Interviewer: The target is a peptidoglycan binding-like domain-containing protein from Gammaproteobacteria.

Target sequence: MVSWPREDLPLSRSERIELQTLLSARQYDAGAPDGIIGANTRKAIRSAQQSFGWPADGYPTHELLENLRKPVGQ

Starting nanobody, numbered sequentially: QVQLVESGGGLVQPGGSLRLSCAASGSISGYTIRGWYRQAPGKQRELVAHILSDGYKTYADSVKGRFTISRDNAKNTVYLQMNSLKPEDTAVYYCNELRVGPRRGSPSGYKAEESWGQGTQVTVSS

The predicted pose of the binder on its target:
Amino acid sequence: MVSWPREDLPLSRSERIELQTLLSARQYDAGAPDGIIGANTRKAIRSAQQSFGWPADGYPTHELLENLRKPVGQ
Amino acid sequence: QVQLVESGGGLVQPGGSLRLSCAASGSISGYTIRGWYRQAPGKQRELVAHILSDGYKTYADSVKGRFTISRDNAKNTVYLQMNSLKPEDTAVYYCNELRVGPRRGSPSGYKAEESWGQGTQVTVSS
């Protein structure tokens, strides 16, 4: 059976745009919220991961997105 | 500068329904995420629901199946339909908007702004 939990799949375009928007709200400057994971977005991802104490690998994961959905300071 | 005006809170019995509204005024250019957070006494503020500019919706696990977020673009208003309300839903509900738009002078050419409403009390009690 190929039944993957949502968390294992790549982010959708909507989720990538959401990610970029949330990163920018934390002042990591992810660039245009266009769903393209380019250099600006990857740098912003690494900065957010570092602030969470996570390995800063620049990967746009569901776990990252879920953490970013929390209000700043949580 | 965006102003957010919330309405629709109140006192309701368990099992009841309420509909919250959040009207936004001012500039609406750029990409937005709009939604609702709530804060119960003694607890941290938590996400309830988001709606993205393209209509994609996100819900907290605790409200899935009971709450529905929606948007009327013509009125620049976001709604939260809350059904099957429980005492645990008692909280101050805050409307939120996060906007990213073009901004000269920023390194990427884009900048984020965040706005919060003043909150509306929802109380679910017998």

Designer: None of these binders has been made or assayed, so every structure and outcome is a prediction.

Interviewer: What does alanine 112 to threonine do in the binder's CDR3?

Designer: Ala112 rests against the target's Ser24. The swap is predicted to be damaging. Threonine also reaches the target's Ala25, but binder Ser108 loses its hydrogen bonds to target Asp29, so the added bulk may disturb the loop.

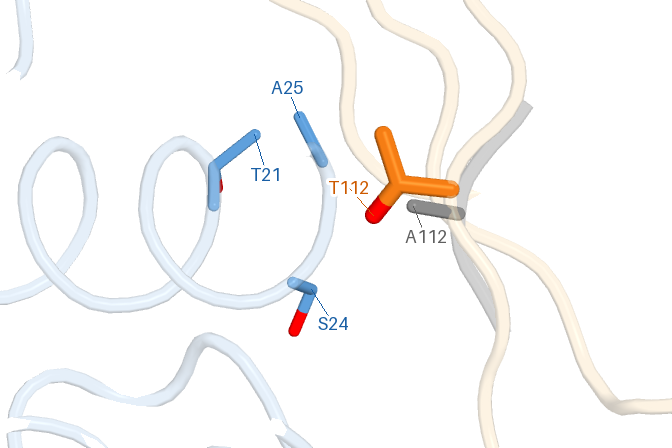
Alanine 112 to threonine beside Thr21, Ser24 and Ala25, with the old side chain gray, the new orange and target residues blue. These views use one predicted model apiece and draw its polar contacts as dashes; some don't hold up in repeat predictions, and the text doesn't count them.

Interviewer: And leucine 98 to isoleucine, also in CDR3?

Designer: Leu98 touches the target's Ala25. This variant is predicted to be advantageous and becomes the parent. Isoleucine, branching closer to the backbone, covers target Thr21 too, probably fitting the helix better. Binder His50 gains a hydrogen bond to target Glu18, and Tyr110's backbone replaces Ser108 in bonding to target Asp29.

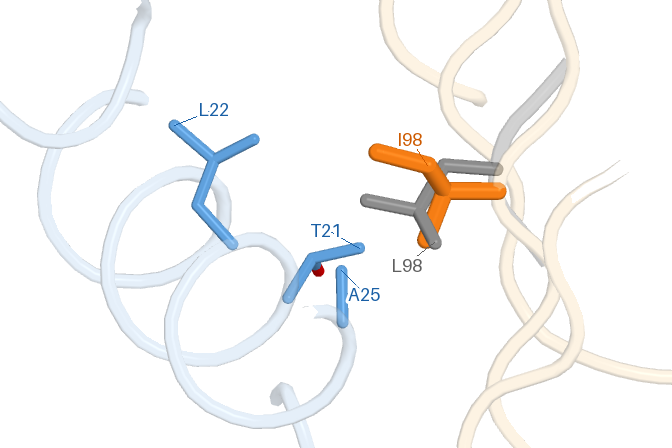
Leucine 98 to isoleucine, with target Thr21, Leu22 and Ala25.

Interviewer: What about alanine 112 to tyrosine?

Designer: In this parent, Ala112 meets the target's Ser24 and Ala25. Tyrosine is predicted to be severely damaging. It adds hydrogen bonds to target Gln27 and the Ala25 backbone, but binder Tyr110 loses its bond to Asp29. As with threonine, a larger residue seems to unsettle the loop.

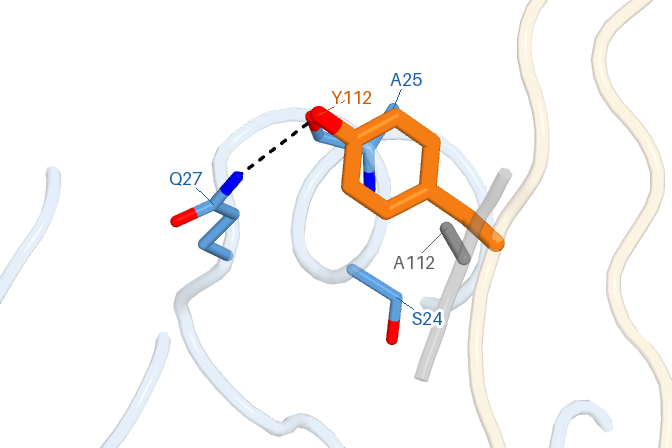
Alanine 112 to tyrosine, with target Ser24, Ala25 and Gln27.

Interviewer: How does tyrosine 31 to isoleucine fare in CDR1?

Designer: Tyr31 lies against the target's Ile17 and Pro33. The swap is predicted to be tolerated, with no real change. Isoleucine keeps no lasting contact, suggesting that the ring contributes little.

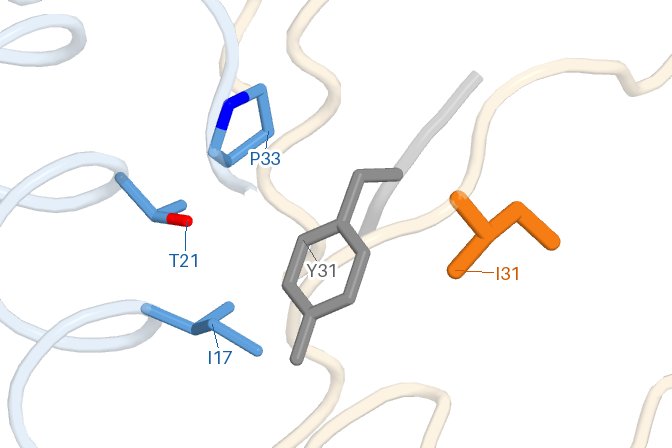
Tyrosine 31 to isoleucine, with target Ile17, Thr21 and Pro33.

Interviewer: Suppose we take isoleucine 98 to valine?

Designer: Ile98 covers the target's Thr21 and Ala25. The prediction is neutral, so the parent stays. Valine holds both contacts and shares isoleucine's early branching, which may matter more than length.

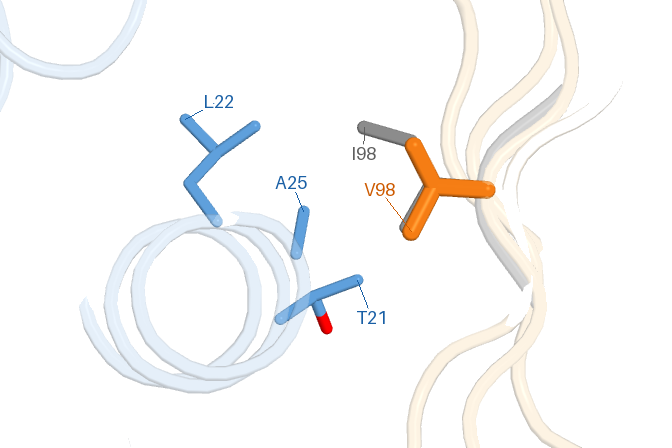
Isoleucine 98 to valine, with target Thr21, Leu22 and Ala25.

Interviewer: What happens with tyrosine 110 to asparagine in CDR3?

Designer: Tyr110 lies over the target's Gly31 and Ala32, its backbone bonded to Asp29. A damaging effect is predicted. Asparagine keeps the bond and Gly31 but loses Ala32, while binder Ala112 leaves target Ala25. A small polar group probably covers this target loop less well.

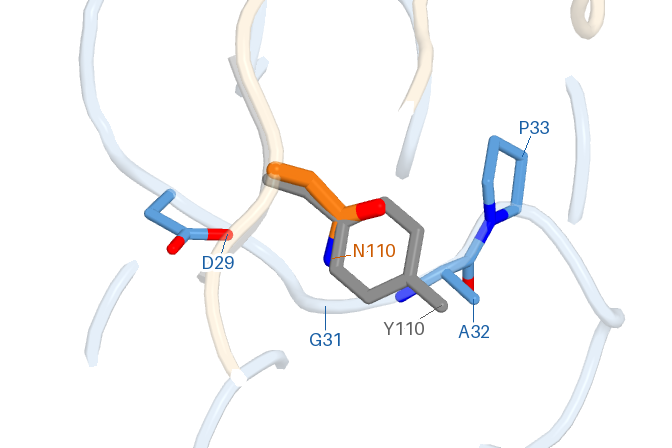
Tyrosine 110 to asparagine, with target Asp29, Gly31, Ala32 and Pro33.

Interviewer: And valine 100 to alanine, in the same binder loop?

Designer: Val100 contacts the target's Thr21, Ser24 and Pro33. Trimming it is predicted to be tolerated. Alanine only grazes Thr21 and Pro33, but shifts elsewhere may compensate: binder His50 meets target Arg69, and Ser108 takes over from Tyr110 at target Asp29.

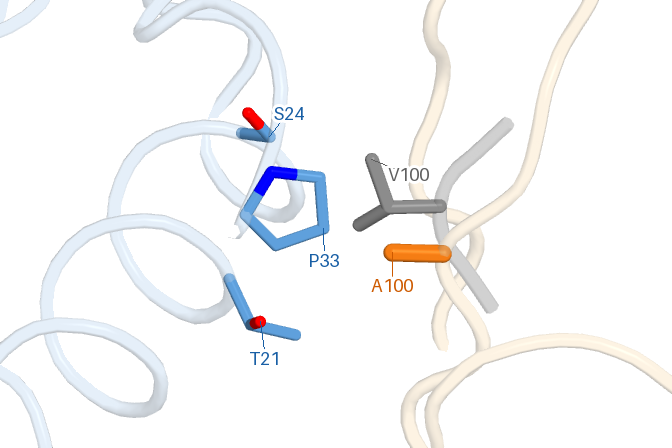
Valine 100 to alanine, with target Thr21, Ser24 and Pro33.

Interviewer: In CDR2, what comes of tyrosine 56 to phenylalanine?

Designer: Tyr56 sits against the target's Ser14 and Glu15, hydrogen bonding to the latter. Essentially no change is predicted. Phenylalanine retains the packing without the bond, so the hydroxyl looks dispensable.

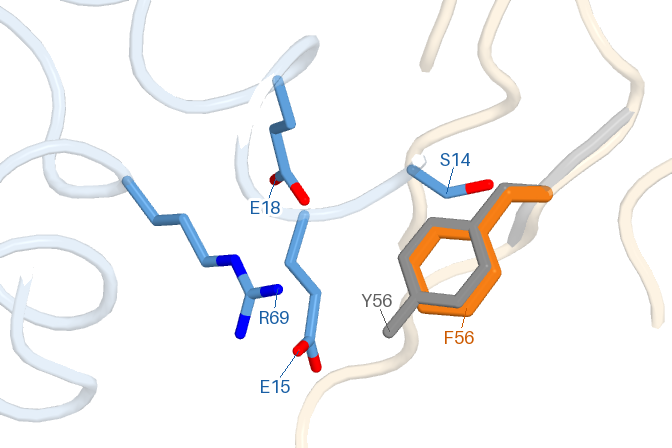
Tyrosine 56 to phenylalanine, with target Ser14, Glu15, Glu18 and Arg69.

Interviewer: How about tyrosine 110 to phenylalanine?

Designer: Tyr110 has its ring on the target's Gly31 and Ala32 and its backbone bonded to Asp29. This variant is predicted to be tolerated. All those contacts survive, which points to the ring as the useful part of the side chain.

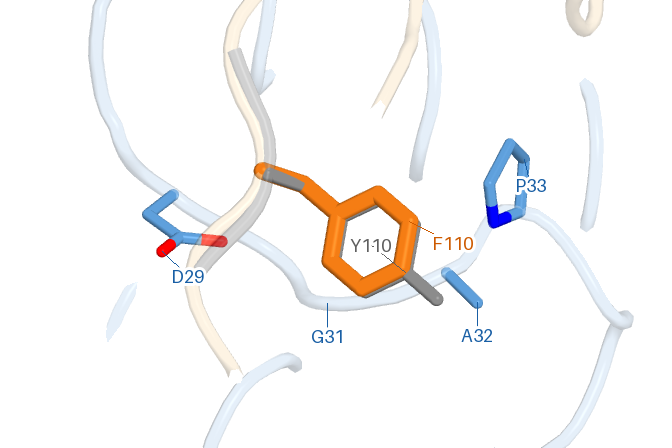
Tyrosine 110 to phenylalanine, with target Asp29, Gly31, Ala32 and Pro33.

Interviewer: What does glutamate 114 to phenylalanine do in CDR3?

Designer: Glu114 has no persistent contact with the target. The swap is predicted to be damaging. Phenylalanine reaches the target's Ala25, and the contacts don't explain the setback.

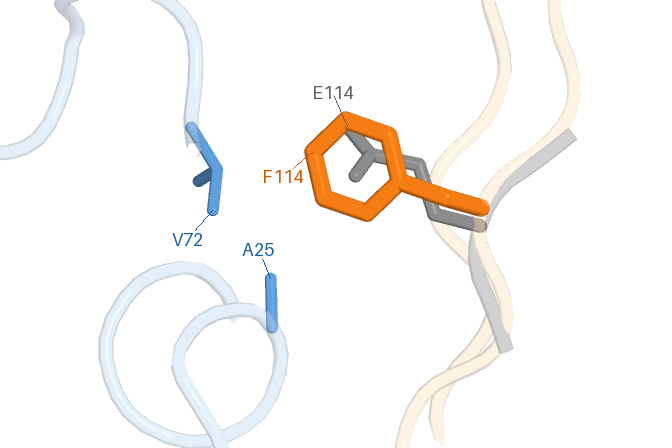
Glutamate 114 to phenylalanine, with target Ala25 and Val72.

Interviewer: And tyrosine 56 to arginine?

Designer: Tyr56 leans on the target's Ser14 and bonds to Glu15. Arginine is predicted to be damaging. It hydrogen bonds to Ser14 and forms a salt bridge with target Glu18, but brings its positive charge near target Arg69. Repulsion, or losing the ring, may outweigh those gains.

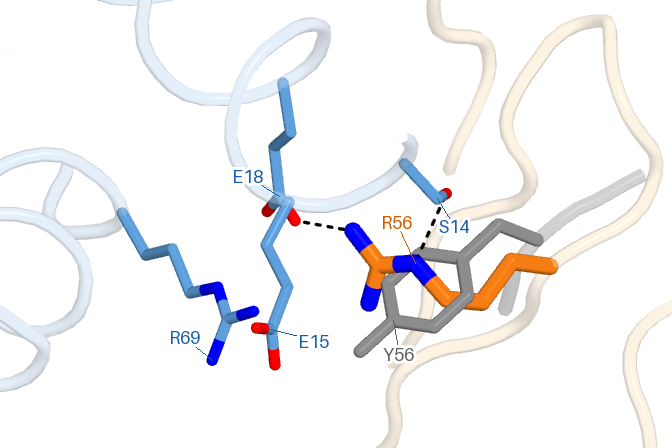
Tyrosine 56 to arginine, with target Ser14, Glu15, Glu18 and Arg69.

Interviewer: Nearby in CDR2, what about threonine 58 to tyrosine?

Designer: Thr58 touches the target's Arg69. The swap is predicted to be advantageous, making this variant the parent. Tyrosine meets the same residue, and binder Tyr56 loses its bond to target Glu15. The broad ring plausibly offers arginine more surface, perhaps with a cation–pi attraction.

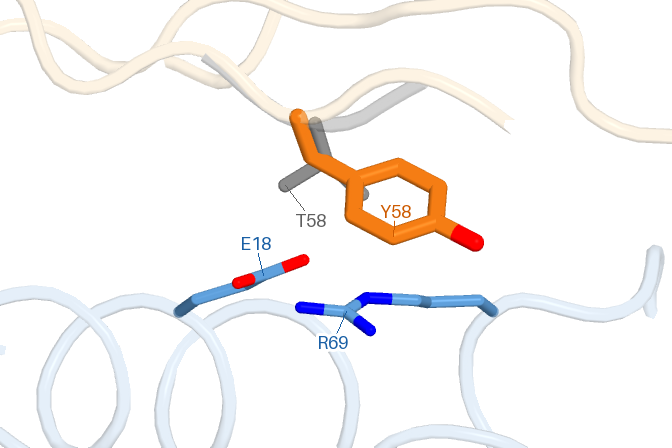
Threonine 58 to tyrosine, with target Glu18 and Arg69.

Interviewer: How does glutamate 113 to isoleucine turn out?

Designer: Glu113, in CDR3, holds no regular contact with the target. The predicted effect is severely damaging. Isoleucine makes none either, yet the binder docks differently. Glutamate may support the loop's shape, though the contacts can't establish that.

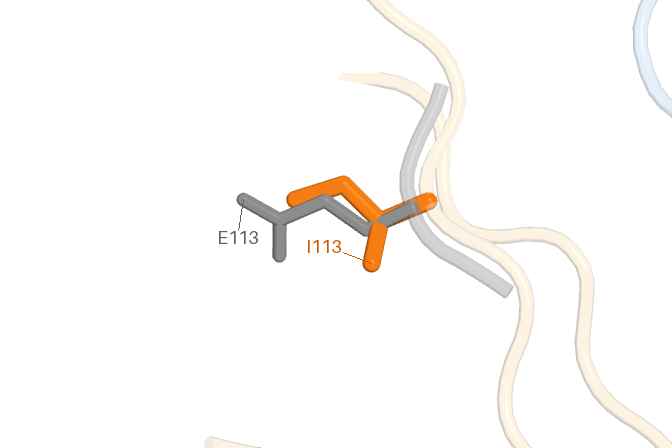
Glutamate 113 to isoleucine, with the parent laid onto the variant's pose and no target residue near enough to draw.

Interviewer: And isoleucine 28 to proline in CDR1?

Designer: Ile28 stays clear of the target. Proline is predicted to be tolerated. It stays clear too, and the loop apparently accepts a stiffer backbone.

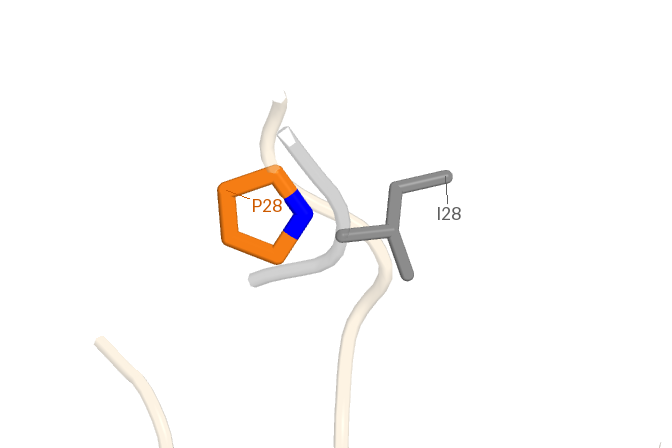
Isoleucine 28 to proline, with no target residue near enough to draw.

Interviewer: What follows from tyrosine 58 to glycine?

Designer: Tyr58 lies along the target's Arg69. Glycine is predicted to be highly damaging. That contact disappears, although binder Tyr31 picks up target Thr21. Taken with threonine, this suggests that covering Arg69 matters.

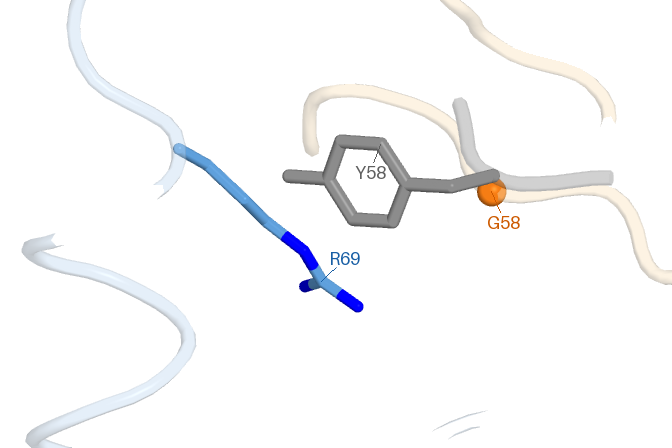
Tyrosine 58 to glycine, with target Arg69.

Interviewer: What about isoleucine 33 to leucine in CDR1?

Designer: Ile33 nestles against the target's Glu18, Thr21 and Leu22. The variant is predicted to be neutral. Leucine gives up Glu18 but keeps the other two, which seems to be enough hydrophobic packing.

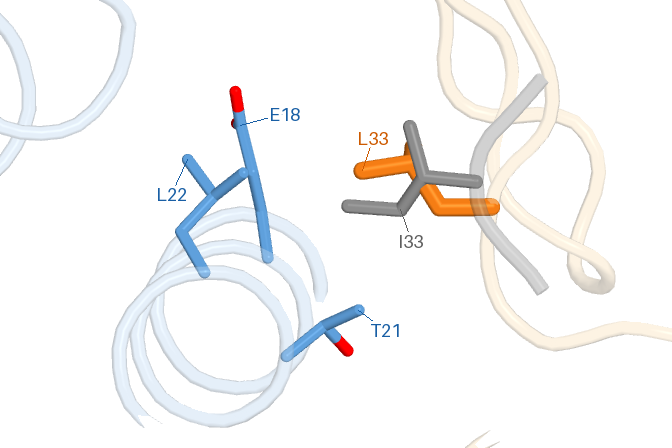
Isoleucine 33 to leucine, with target Glu18, Thr21 and Leu22.

Interviewer: And tyrosine 110 to glutamate?

Designer: Tyr110 covers the target's Gly31 and Ala32 and bonds to Asp29. This swap is predicted to be very damaging. Glutamate holds no stable contact, the pose shifts, and binder Arg45 and Ala112 let go of target Pro71 and Ala25, respectively. Losing the ring probably hurts, and Asp29 may repel the negative charge.

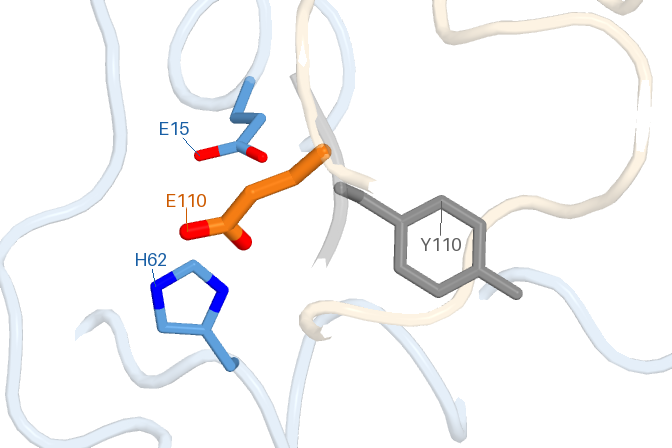
Glutamate replacing tyrosine 110, with target Glu15 and His62 and the parent laid onto the variant's pose.

Interviewer: What does glycine 109 to serine do in CDR3?

Designer: Gly109 just brushes the target's Asp29. Serine is predicted to be tolerated, without benefit. It hydrogen bonds to Asp29, and binder Tyr31 gains target Thr21. The new bond may merely replace one with water.

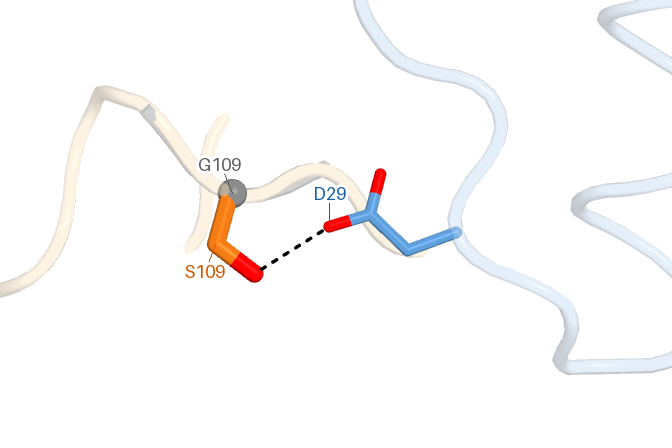
Glycine 109 to serine, with target Asp29.

Interviewer: Which design is best overall?

Designer: The one carrying leucine 98 to isoleucine and threonine 58 to tyrosine. It is predicted to be far better than the start, with a confidently modelled interface.

Its sequence: QVQLVESGGGLVQPGGSLRLSCAASGSISGYTIRGWYRQAPGKQRELVAHILSDGYKYYADSVKGRFTISRDNAKNTVYLQMNSLKPEDTAVYYCNEIRVGPRRGSPSGYKAEESWGQGTQVTVSS

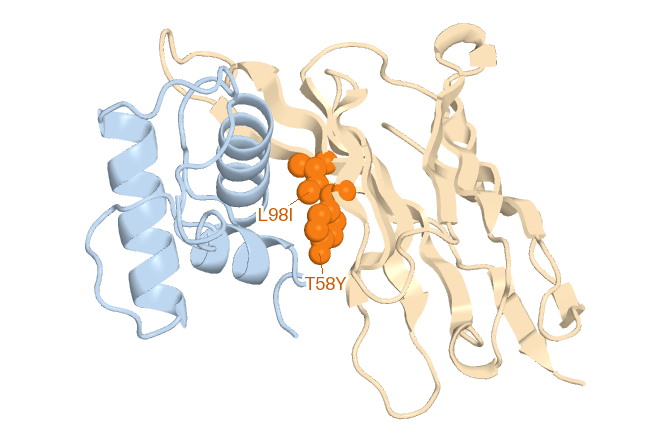
The final complex, with the target pale blue, the binder pale orange and side chains differing from the start as orange spheres.

Interviewer: So what does this target want from a binder?

Designer: The predictions favor tyrosine at binder position 58 against target Arg69, and isoleucine or valine at 98 against Thr21 and Ala25. They favor an aromatic ring at 110 over the target's Gly31 and Ala32, with its backbone bonded to Asp29, and a small alanine at 112. Either isoleucine or leucine suits 33, and either tyrosine or phenylalanine suits 56, while 28, 31, 100 and 109 each accept the swap tried.

In the final model, binder His50 and Asp54 also bond to target Glu18 and Ser14, and binder Arg103 forms a salt bridge with Asp29, though no variant tests those positions.

The predictions argue against bulk at 112, asparagine or glutamate at 110, arginine at 56, glycine at 58, and hydrophobic replacements for the binder's Glu113 and Glu114. Extra hydrogen bonds alone bring no reliable predicted gain; well-fitted packing seems to count for more.